Designing a minibinder against BALF1

The surface this binder covered on BALF1, an apoptosis regulator from Epstein-Barr virus, was a patch of helices bordered by loops. Leucine, valine and tyrosine side chains gave it an oily middle, with charged and polar groups around it. The 67-residue binder met it mainly through its second helix. All structures and binding effects described here were predicted, and none was measured.

Target sequence: MNLAIALDSPHPGLASYTILPRPFYHISLKPVSWPDETMRPAKSTDSVFVRTPVEAWVAPSPPDDKVAESSYLMFRAMYAVFTRDEKDLPLPALVLCRLIKASLRKDRKLYAELACRTADIGGKDTHVRLIISVLRAVYNDHYDYWSRLRVVLCYTVVFAVRNYLDDHKSAAFVLGAIAHYLALYRRLWFARLGGMPRSLRRQFPVTWALASLTDFLKSL

Starting binder: SRQRREDEALERYFRREFRRYSRMKADYLARGGKDPDAQEKLILQRARLAVMAYLIQVRAQARAAAR

The two are predicted to dock like this:
Amino acid sequence: MNLAIALDSPHPGLASYTILPRPFYHISLKPVSWPDETMRPAKSTDSVFVRTPVEAWVAPSPPDDKVAESSYLMFRAMYAVFTRDEKDLPLPALVLCRLIKASLRKDRKLYAELACRTADIGGKDTHVRLIISVLRAVYNDHYDYWSRLRVVLCYTVVFAVRNYLDDHKSAAFVLGAIAHYLALYRRLWFARLGGMPRSLRRQFPVTWALASLTDFLKSL
Amino acid sequence: SRQRREDEALERYFRREFRRYSRMKADYLARGGKDPDAQEKLILQRARLAVMAYLIQVRAQARAAAR
């Protein structure tokens, strides 16, 4: 339950945000304000090693909390893309899985180039810190919208495929840590949406309908 | 040496991809700033630039620490 506290890992990524090149700060899709990032990890001593992230991402059913729901759904969707196995996905995760796959098909060359740039940097803890640093740079204008979330999920999956294709435990650790980070740090946006399932149904009604049909056909 | 050449190549690539991003943004805005497919590609290019900027920064820190 203290995976959000394990986000002490953002400290190196936070420092990276503060020294990013100036031209990058000015290339936002919306009018840019790059204020000092105030979303620091909750006060916590849990920078101490916590072994639960891998087991937590593999084992638990979703709790009642909307943060835990969003984390679980994003993890299940990304892991299904990573394993190429959509079996037993909850409907919202299946929808999200299909949205990720569509984005990857559309921009396969760009994601492949991105994956090549992130190779050869340490182990899975360092990789989580790297991805979080990138996410903080992407979100430092404080805007939330679905196309942005789709891209960051695609990046995370491609990163896992590049670095952990034959190490499913490490892939699950990385995907789970990033899903939880997003669910926690973007929680106000998910709350405004009324939760991830409702937002997915509203924003992507065709994808939702097609995924529902897939579930119906499997139940026969 | 070899490390410096690699760092310089990464910085040249970053500047090239930044110019590409600027072109993509100008084109997107010229077409009304509403095309969701173009928006997704711009966000992807922004993420790619973030990755390259992070790597450039890490390598610069490593060079400074080696002094």

Each design made two edits to the incumbent, the best binder up to that point, beginning with the starting sequence. Edited residues always belong to the binder.

1. The first design put methionine in place of Gln39, which hydrogen-bonded to target Ser147, and phenylalanine in place of Gln61, which had no lasting contact. Against the incumbent, the prediction came out worse. The binder could not be placed reliably on the target, so no contacts were available to explain why.

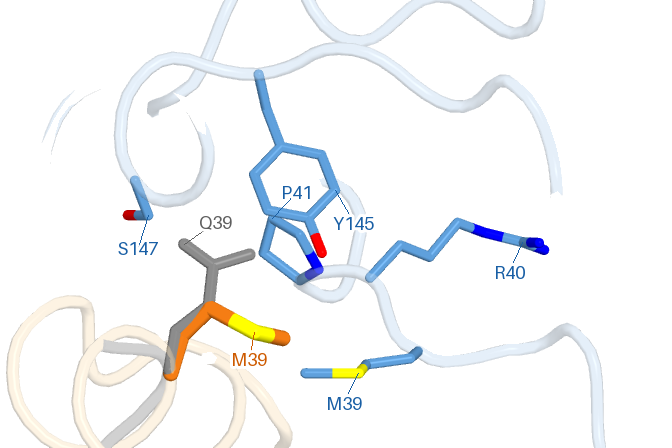
Methionine in place of binder Gln39 near target Tyr145 and Ser147, with the old binder overlaid on the new pose, the old side chain gray, the new one orange and target residues blue. Throughout, dashed lines are the polar contacts of just the one model drawn; the text counts only contacts that most of the models share.

2. Next came glutamine in place of Asp37, which formed a salt bridge with target Lys106, and tryptophan in place of Leu49, which had no consistent partner. Once these edits were made, the binder was expected to grip more loosely than the incumbent. Its position was uncertain, leaving the lost charge pair and the added bulk as possible causes only.

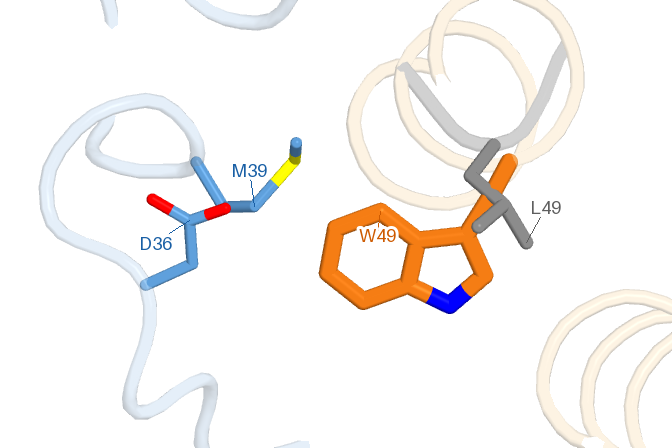
Tryptophan in place of Leu49 near target Asp36 and Met39, with the old binder overlaid on the new pose.

3. This design put phenylalanine in place of Ala50 and tyrosine in place of Val51. Both old residues touched target Val134, and Val51 also met target Leu114 and Tyr155. The edits weakened predicted binding. No dependable pose emerged, but two rings may have been too large for space that had held small side chains.

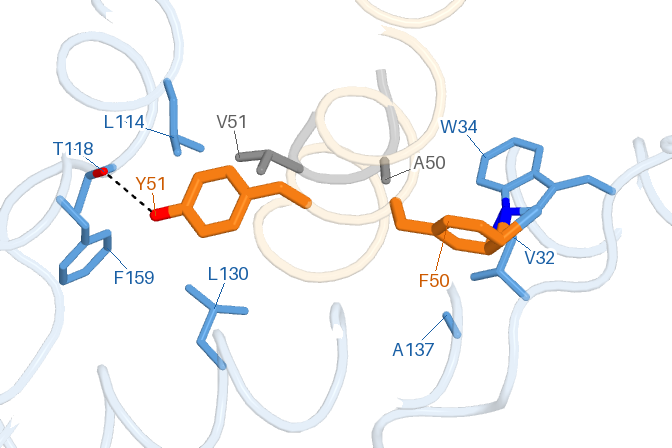
Phenylalanine in place of Ala50 and tyrosine in place of Val51, with target Trp34, Leu114, Leu130 and Ala137.

4. Glutamine went in place of Lys41, which formed a salt bridge with target Asp107, and glutamate in place of Leu55, which rested against target Arg117 and Ile121. With these in place, the binder was predicted to outperform the incumbent by far, and both edits were kept. The pose shifted, Gln41 hydrogen-bonded to target Asp107, and Glu55 formed a salt bridge with target Arg117. Binder Arg46 also gained salt bridges to target Glu37 and Asp141. Better charge pairing probably helped, though neither edit could be credited alone.

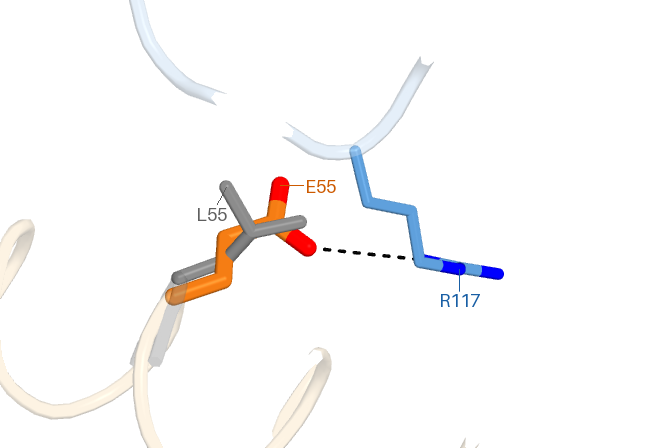
Glutamate in place of Leu55 beside target Arg117, with the old binder overlaid on the new pose.

5. Phenylalanine in place of Gln39 came with tyrosine in place of Ile43. Both old residues contacted target Tyr145 and Ser147, and Ile43 also reached target Arg148 and Val151. The binder likely ranked alongside the incumbent in predicted binding. Phe39 lay against target Met39, Pro41 and Tyr145, while Tyr43 hydrogen-bonded to target Arg148. New contacts may simply have offset lost ones, and the incumbent stayed.

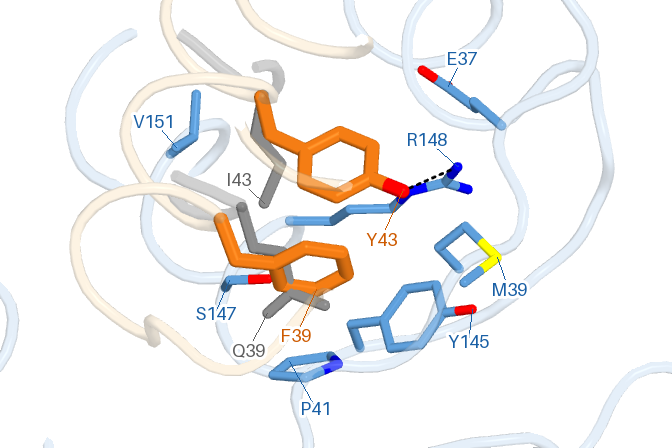
Phenylalanine in place of Gln39 and tyrosine in place of Ile43, with target Tyr145, Ser147 and Arg148.

6. Tryptophan went in place of both Leu29, which touched target Met39 and Pro41, and Glu55, the partner of target Arg117. The computed result was far worse than the incumbent's. Trp29 met target Pro41 and Lys43, and Trp55 spread over target Leu20, Arg117, Thr118 and Ile121. Accommodating the large rings may have been costly, perhaps compounded by losing the salt bridge.

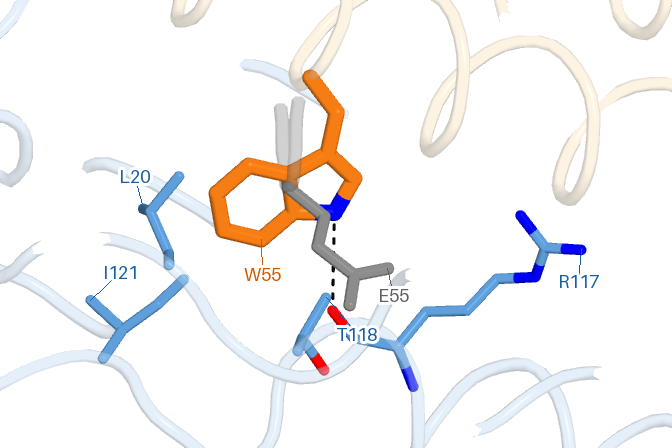
Tryptophan in place of Glu55 among target Leu20, Arg117, Thr118 and Ile121.

7. This design put valine in place of Gln39, which contacted target Tyr145 and Ser147, and isoleucine in place of Gln61, which by now touched target Ile27. So edited, the binder was expected to grip about as tightly as the incumbent, which stayed. Val39 lost the hydrogen bond to target Ser147, while Ile61 reached target Phe24, Ile27 and Leu29. Extra oily contact plausibly balanced the polar loss.

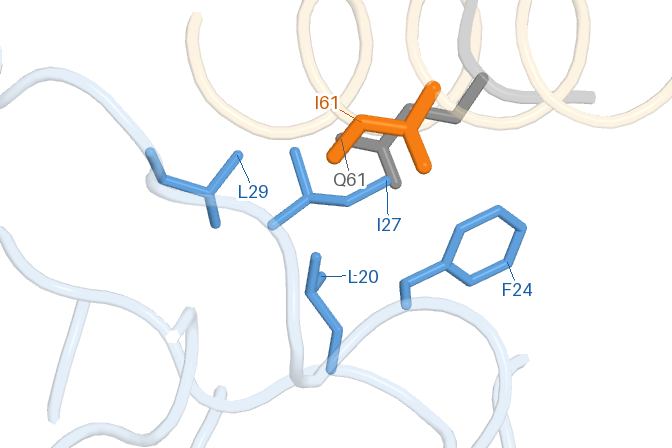
Isoleucine in place of Gln61 near target Phe24, Ile27 and Leu29.

8. Lysine went in place of Arg48, which paired with target Glu113 and touched Leu114, and leucine in place of Met52, which leaned on target Arg117. Together they weakened modelled binding. Lys48 kept the salt bridge and Leu52 kept the same neighbour, so local contacts explained little. Farther off, binder Arg46 lost its salt bridge to target Glu37.

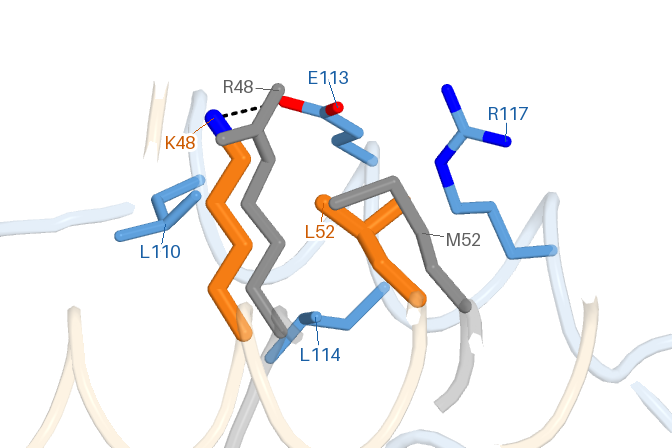
Lysine in place of Arg48 and leucine in place of Met52, with target Glu113, Leu114 and Arg117.

9. Phenylalanine in place of Arg46 came with glutamate in place of Met52, the neighbour of target Arg117. Arg46 lay against target Trp34, formed salt bridges with Glu37 and Asp141, and hydrogen-bonded to Asn140 and the Val138 backbone. With these edits, the binder was predicted to underperform the incumbent by a wide margin. In a shifted pose, Glu52 paired with target Arg117, and Phe46 touched target Trp34, Asp36 and Val138. A phenyl ring cannot reproduce arginine's polar network, making that the likelier cause.

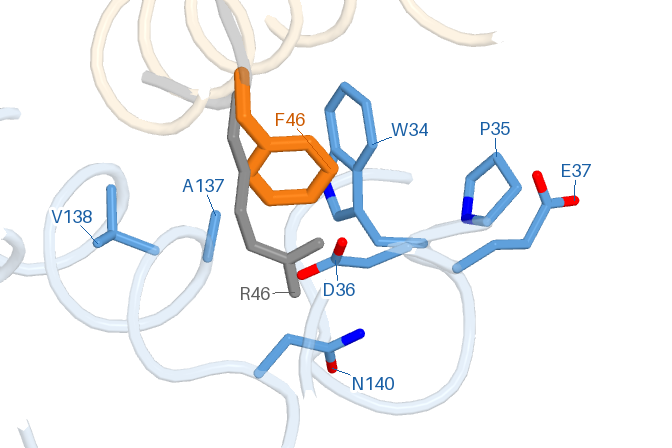
Phenylalanine in place of Arg46 among target Trp34, Glu37, Val138 and Asn140.

10. Tyrosine went in place of Gln41, which hydrogen-bonded to target Asp107, and serine in place of Tyr54, which touched target Leu29. The binder likely ranked below the incumbent in predicted binding. The pose moved, Tyr41 met target Leu110, and Ser54 only grazed target Leu130 and Ser133. Losing the hydrogen bond, the ring at position 54, or some of binder Arg46's contacts could each have mattered.

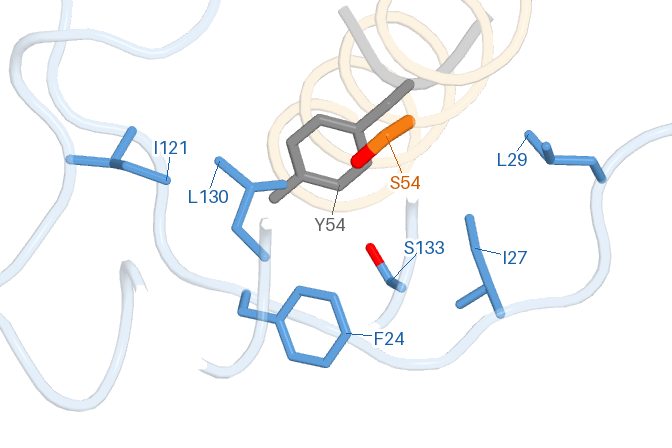
Serine in place of Tyr54 near target Leu29, Leu130 and Ser133.

11. This design put leucine in place of Glu40 and glutamine in place of Ile43. Glu40 paired with target Lys106 but sat near the like-charged Asp107, while Ile43 touched target Tyr145, Ser147, Arg148 and Val151. The prediction came out far better than the incumbent's, and both edits were carried forward. Leu40 settled against target Ser147 and Arg150, and Gln43 hydrogen-bonded to target Arg148. Relief of charge repulsion and the new bond may both have contributed.

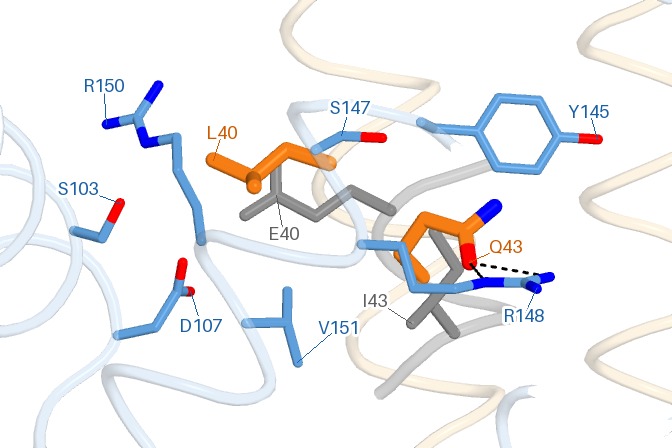
Leucine in place of Glu40 and glutamine in place of Ile43, with target Asp107, Ser147, Arg148 and Arg150.

12. Leucine went in place of Ala47, which scarcely reached target Leu114, Val138 and Val151, and lysine in place of Arg48, the partner of target Glu113. Once edited, the binder was expected to hold about as tightly as the incumbent, which remained. Leu47 nestled among target Tyr111, Leu114, Val151 and Tyr155, while Lys48 made no salt bridge. The fuller packing apparently offered little net benefit.

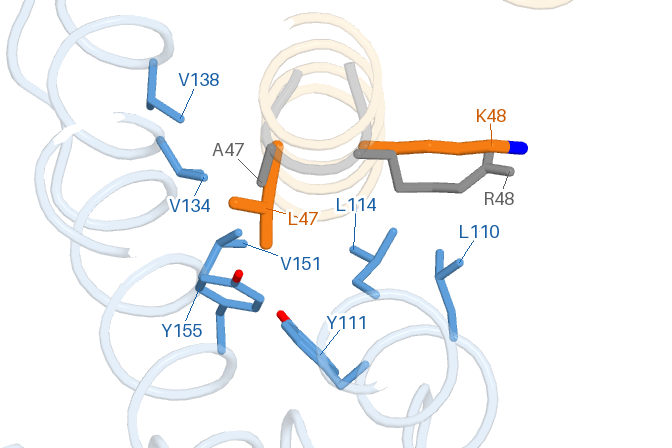
Leucine in place of Ala47 and lysine in place of Arg48, with target Tyr111, Leu114, Val151 and Tyr155.

13. Glutamine in place of Ser22, which had no regular contact, accompanied leucine in place of the loosely fitting Ala47. The pair left predicted binding essentially unchanged and was not kept. Gln22 brushed target Pro35, and Leu47 met target Tyr111, Leu114 and Tyr155. Binder Leu40, Leu44 and Arg48 lost contacts, perhaps cancelling any gain.

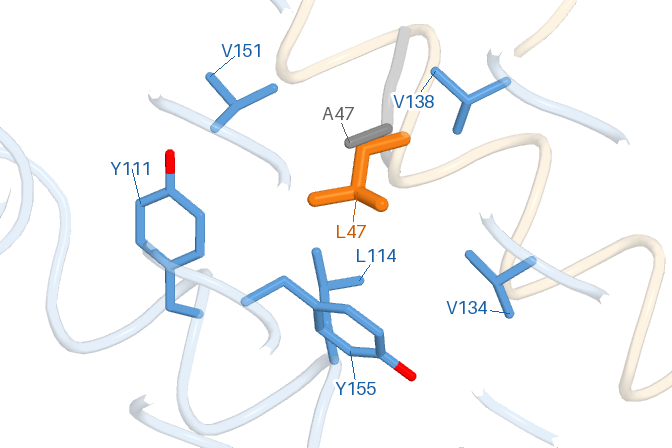
Leucine in place of Ala47 among target Tyr111, Leu114 and Tyr155.

14. Glutamate went in place of Gln43, which hydrogen-bonded to target Arg148, and leucine in place of Arg48, which paired with target Glu113. With these in place, the binder was predicted to match the incumbent, which stayed. Glu43 formed a salt bridge with target Arg148, and Leu48 lay against target Glu113 and Leu114. A positive charge at position 48 seemed dispensable here.

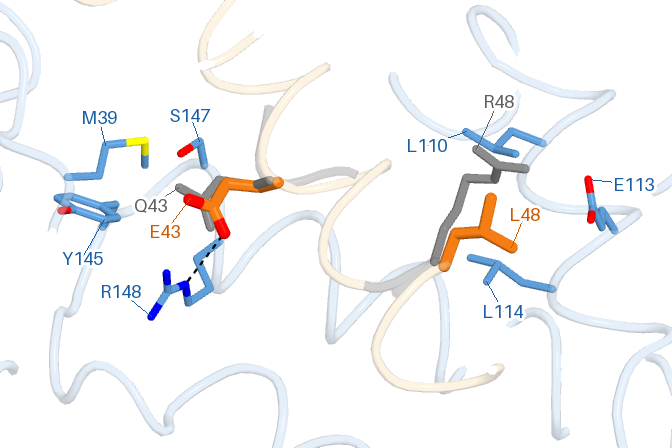
Glutamate in place of Gln43 and leucine in place of Arg48, with target Glu113, Leu114 and Arg148.

15. This design put valine in place of Ala53, which skimmed target Val32, and isoleucine in place of Glu55, which paired with target Arg117. In predicted binding it likely ranked level with the incumbent, and it was set aside. The pose shifted, with Val53 on target Ile19 and Ile55 on target Arg117. New contacts from binder Glu11 and Tyr13 may have compensated for the missing salt bridge.

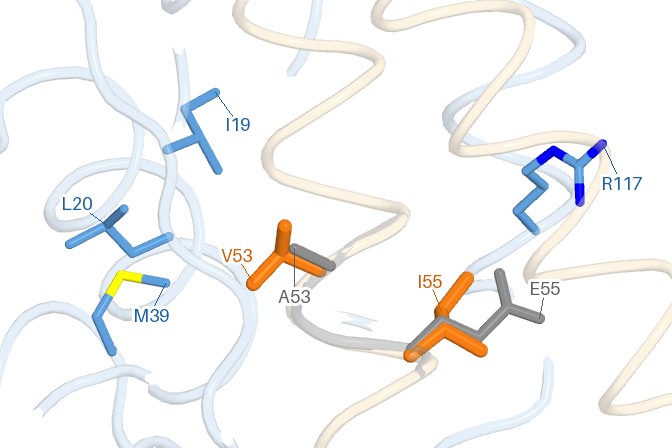
Valine in place of Ala53 and isoleucine in place of Glu55 near target Ile19 and Arg117, with the old binder overlaid on the new pose.

16. Asparagine in place of Tyr28, which hardly reached target Asp46, came with glutamate in place of Gln43, the hydrogen-bond partner of target Arg148. The computed result was about equivalent, so the incumbent held. Asn28 only brushed the target, and Glu43 again formed a salt bridge with target Arg148. That arginine seemed similarly served by an amide or an acid.

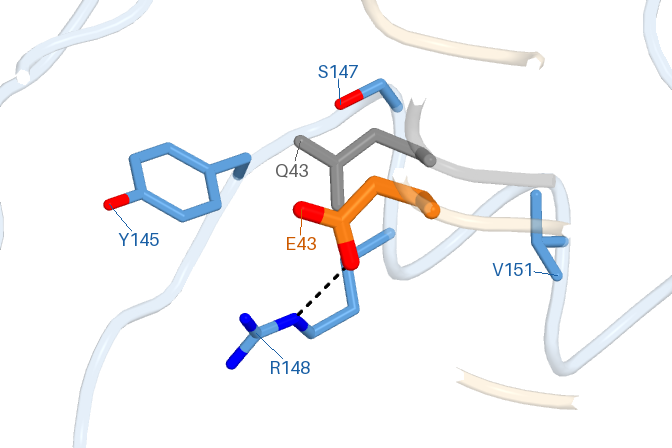
Glutamate in place of Gln43 beside target Ser147, Arg148 and Val151.

17. Leucine went in place of both Ala47, just within reach of target Leu114, Val138 and Val151, and Met52, which rested on target Arg117. Once these edits were made, the binder was expected to grip slightly more tightly than the incumbent, and both were kept. Leu47 fitted among target Tyr111, Leu114, Val151 and Tyr155, Leu52 stayed on target Arg117, and binder Tyr54 gained target Val134. Fuller packing may have helped, but neither edit had brought a gain in its other pairings.

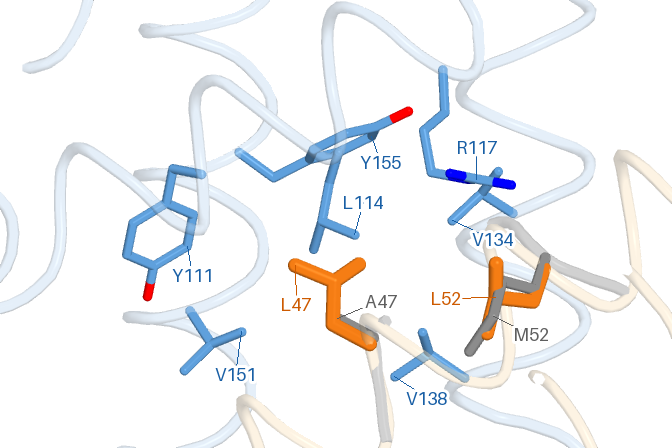
Leucine in place of both Ala47 and Met52, with target Tyr111, Leu114, Arg117 and Tyr155.

Design 17 was the best overall, with a confidently modelled interface and predicted binding far better than the start's. It carried Leu40, Gln41, Gln43, Leu47, Leu52 and Glu55.

Final binder: SRQRREDEALERYFRREFRRYSRMKADYLARGGKDPDAQLQLQLQRLRLAVLAYEIQVRAQARAAAR

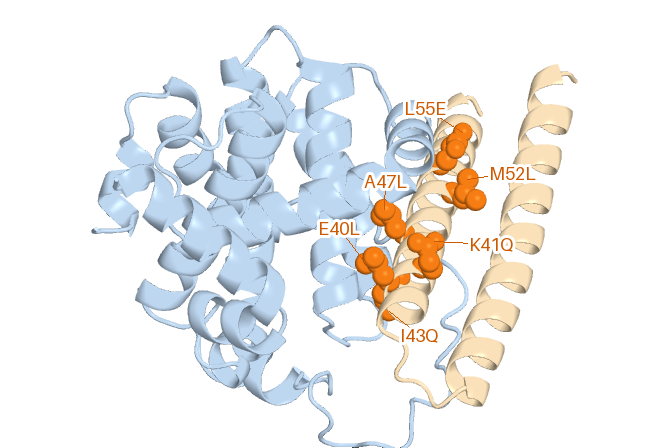
The final complex, with the target pale blue, the binder pale orange and side chains that differ from the start as orange spheres.

Taken together, the predictions favored a second helix with an aliphatic middle and polar partners for the target's charges. Binder Leu44, Leu47 and Val51 covered the oily patch around target Tyr111, Leu114, Val151 and Tyr155, although alanine did nearly as well at position 47. Ala50 stayed small, while Tyr54 laid a ring against target Leu130 and Val134. Binder Arg46 tied into the target loops at Glu37, Asn140 and Asp141.

The large predicted gains came in pairs. One combined glutamine at 41, facing target Asp107, with glutamate at 55, facing target Arg117. The other combined leucine at 40 with glutamine at 43, facing target Arg148. Glutamate at 43, leucine at 48 and isoleucine at 55 were tolerated in the combinations tried.

The predictions argued against an acid at 40 near target Asp107, an oily ring at 46, rings at both 50 and 51, serine at 54 and tryptophan at 55. Because edits always came two at a time, these cautions remained inferences.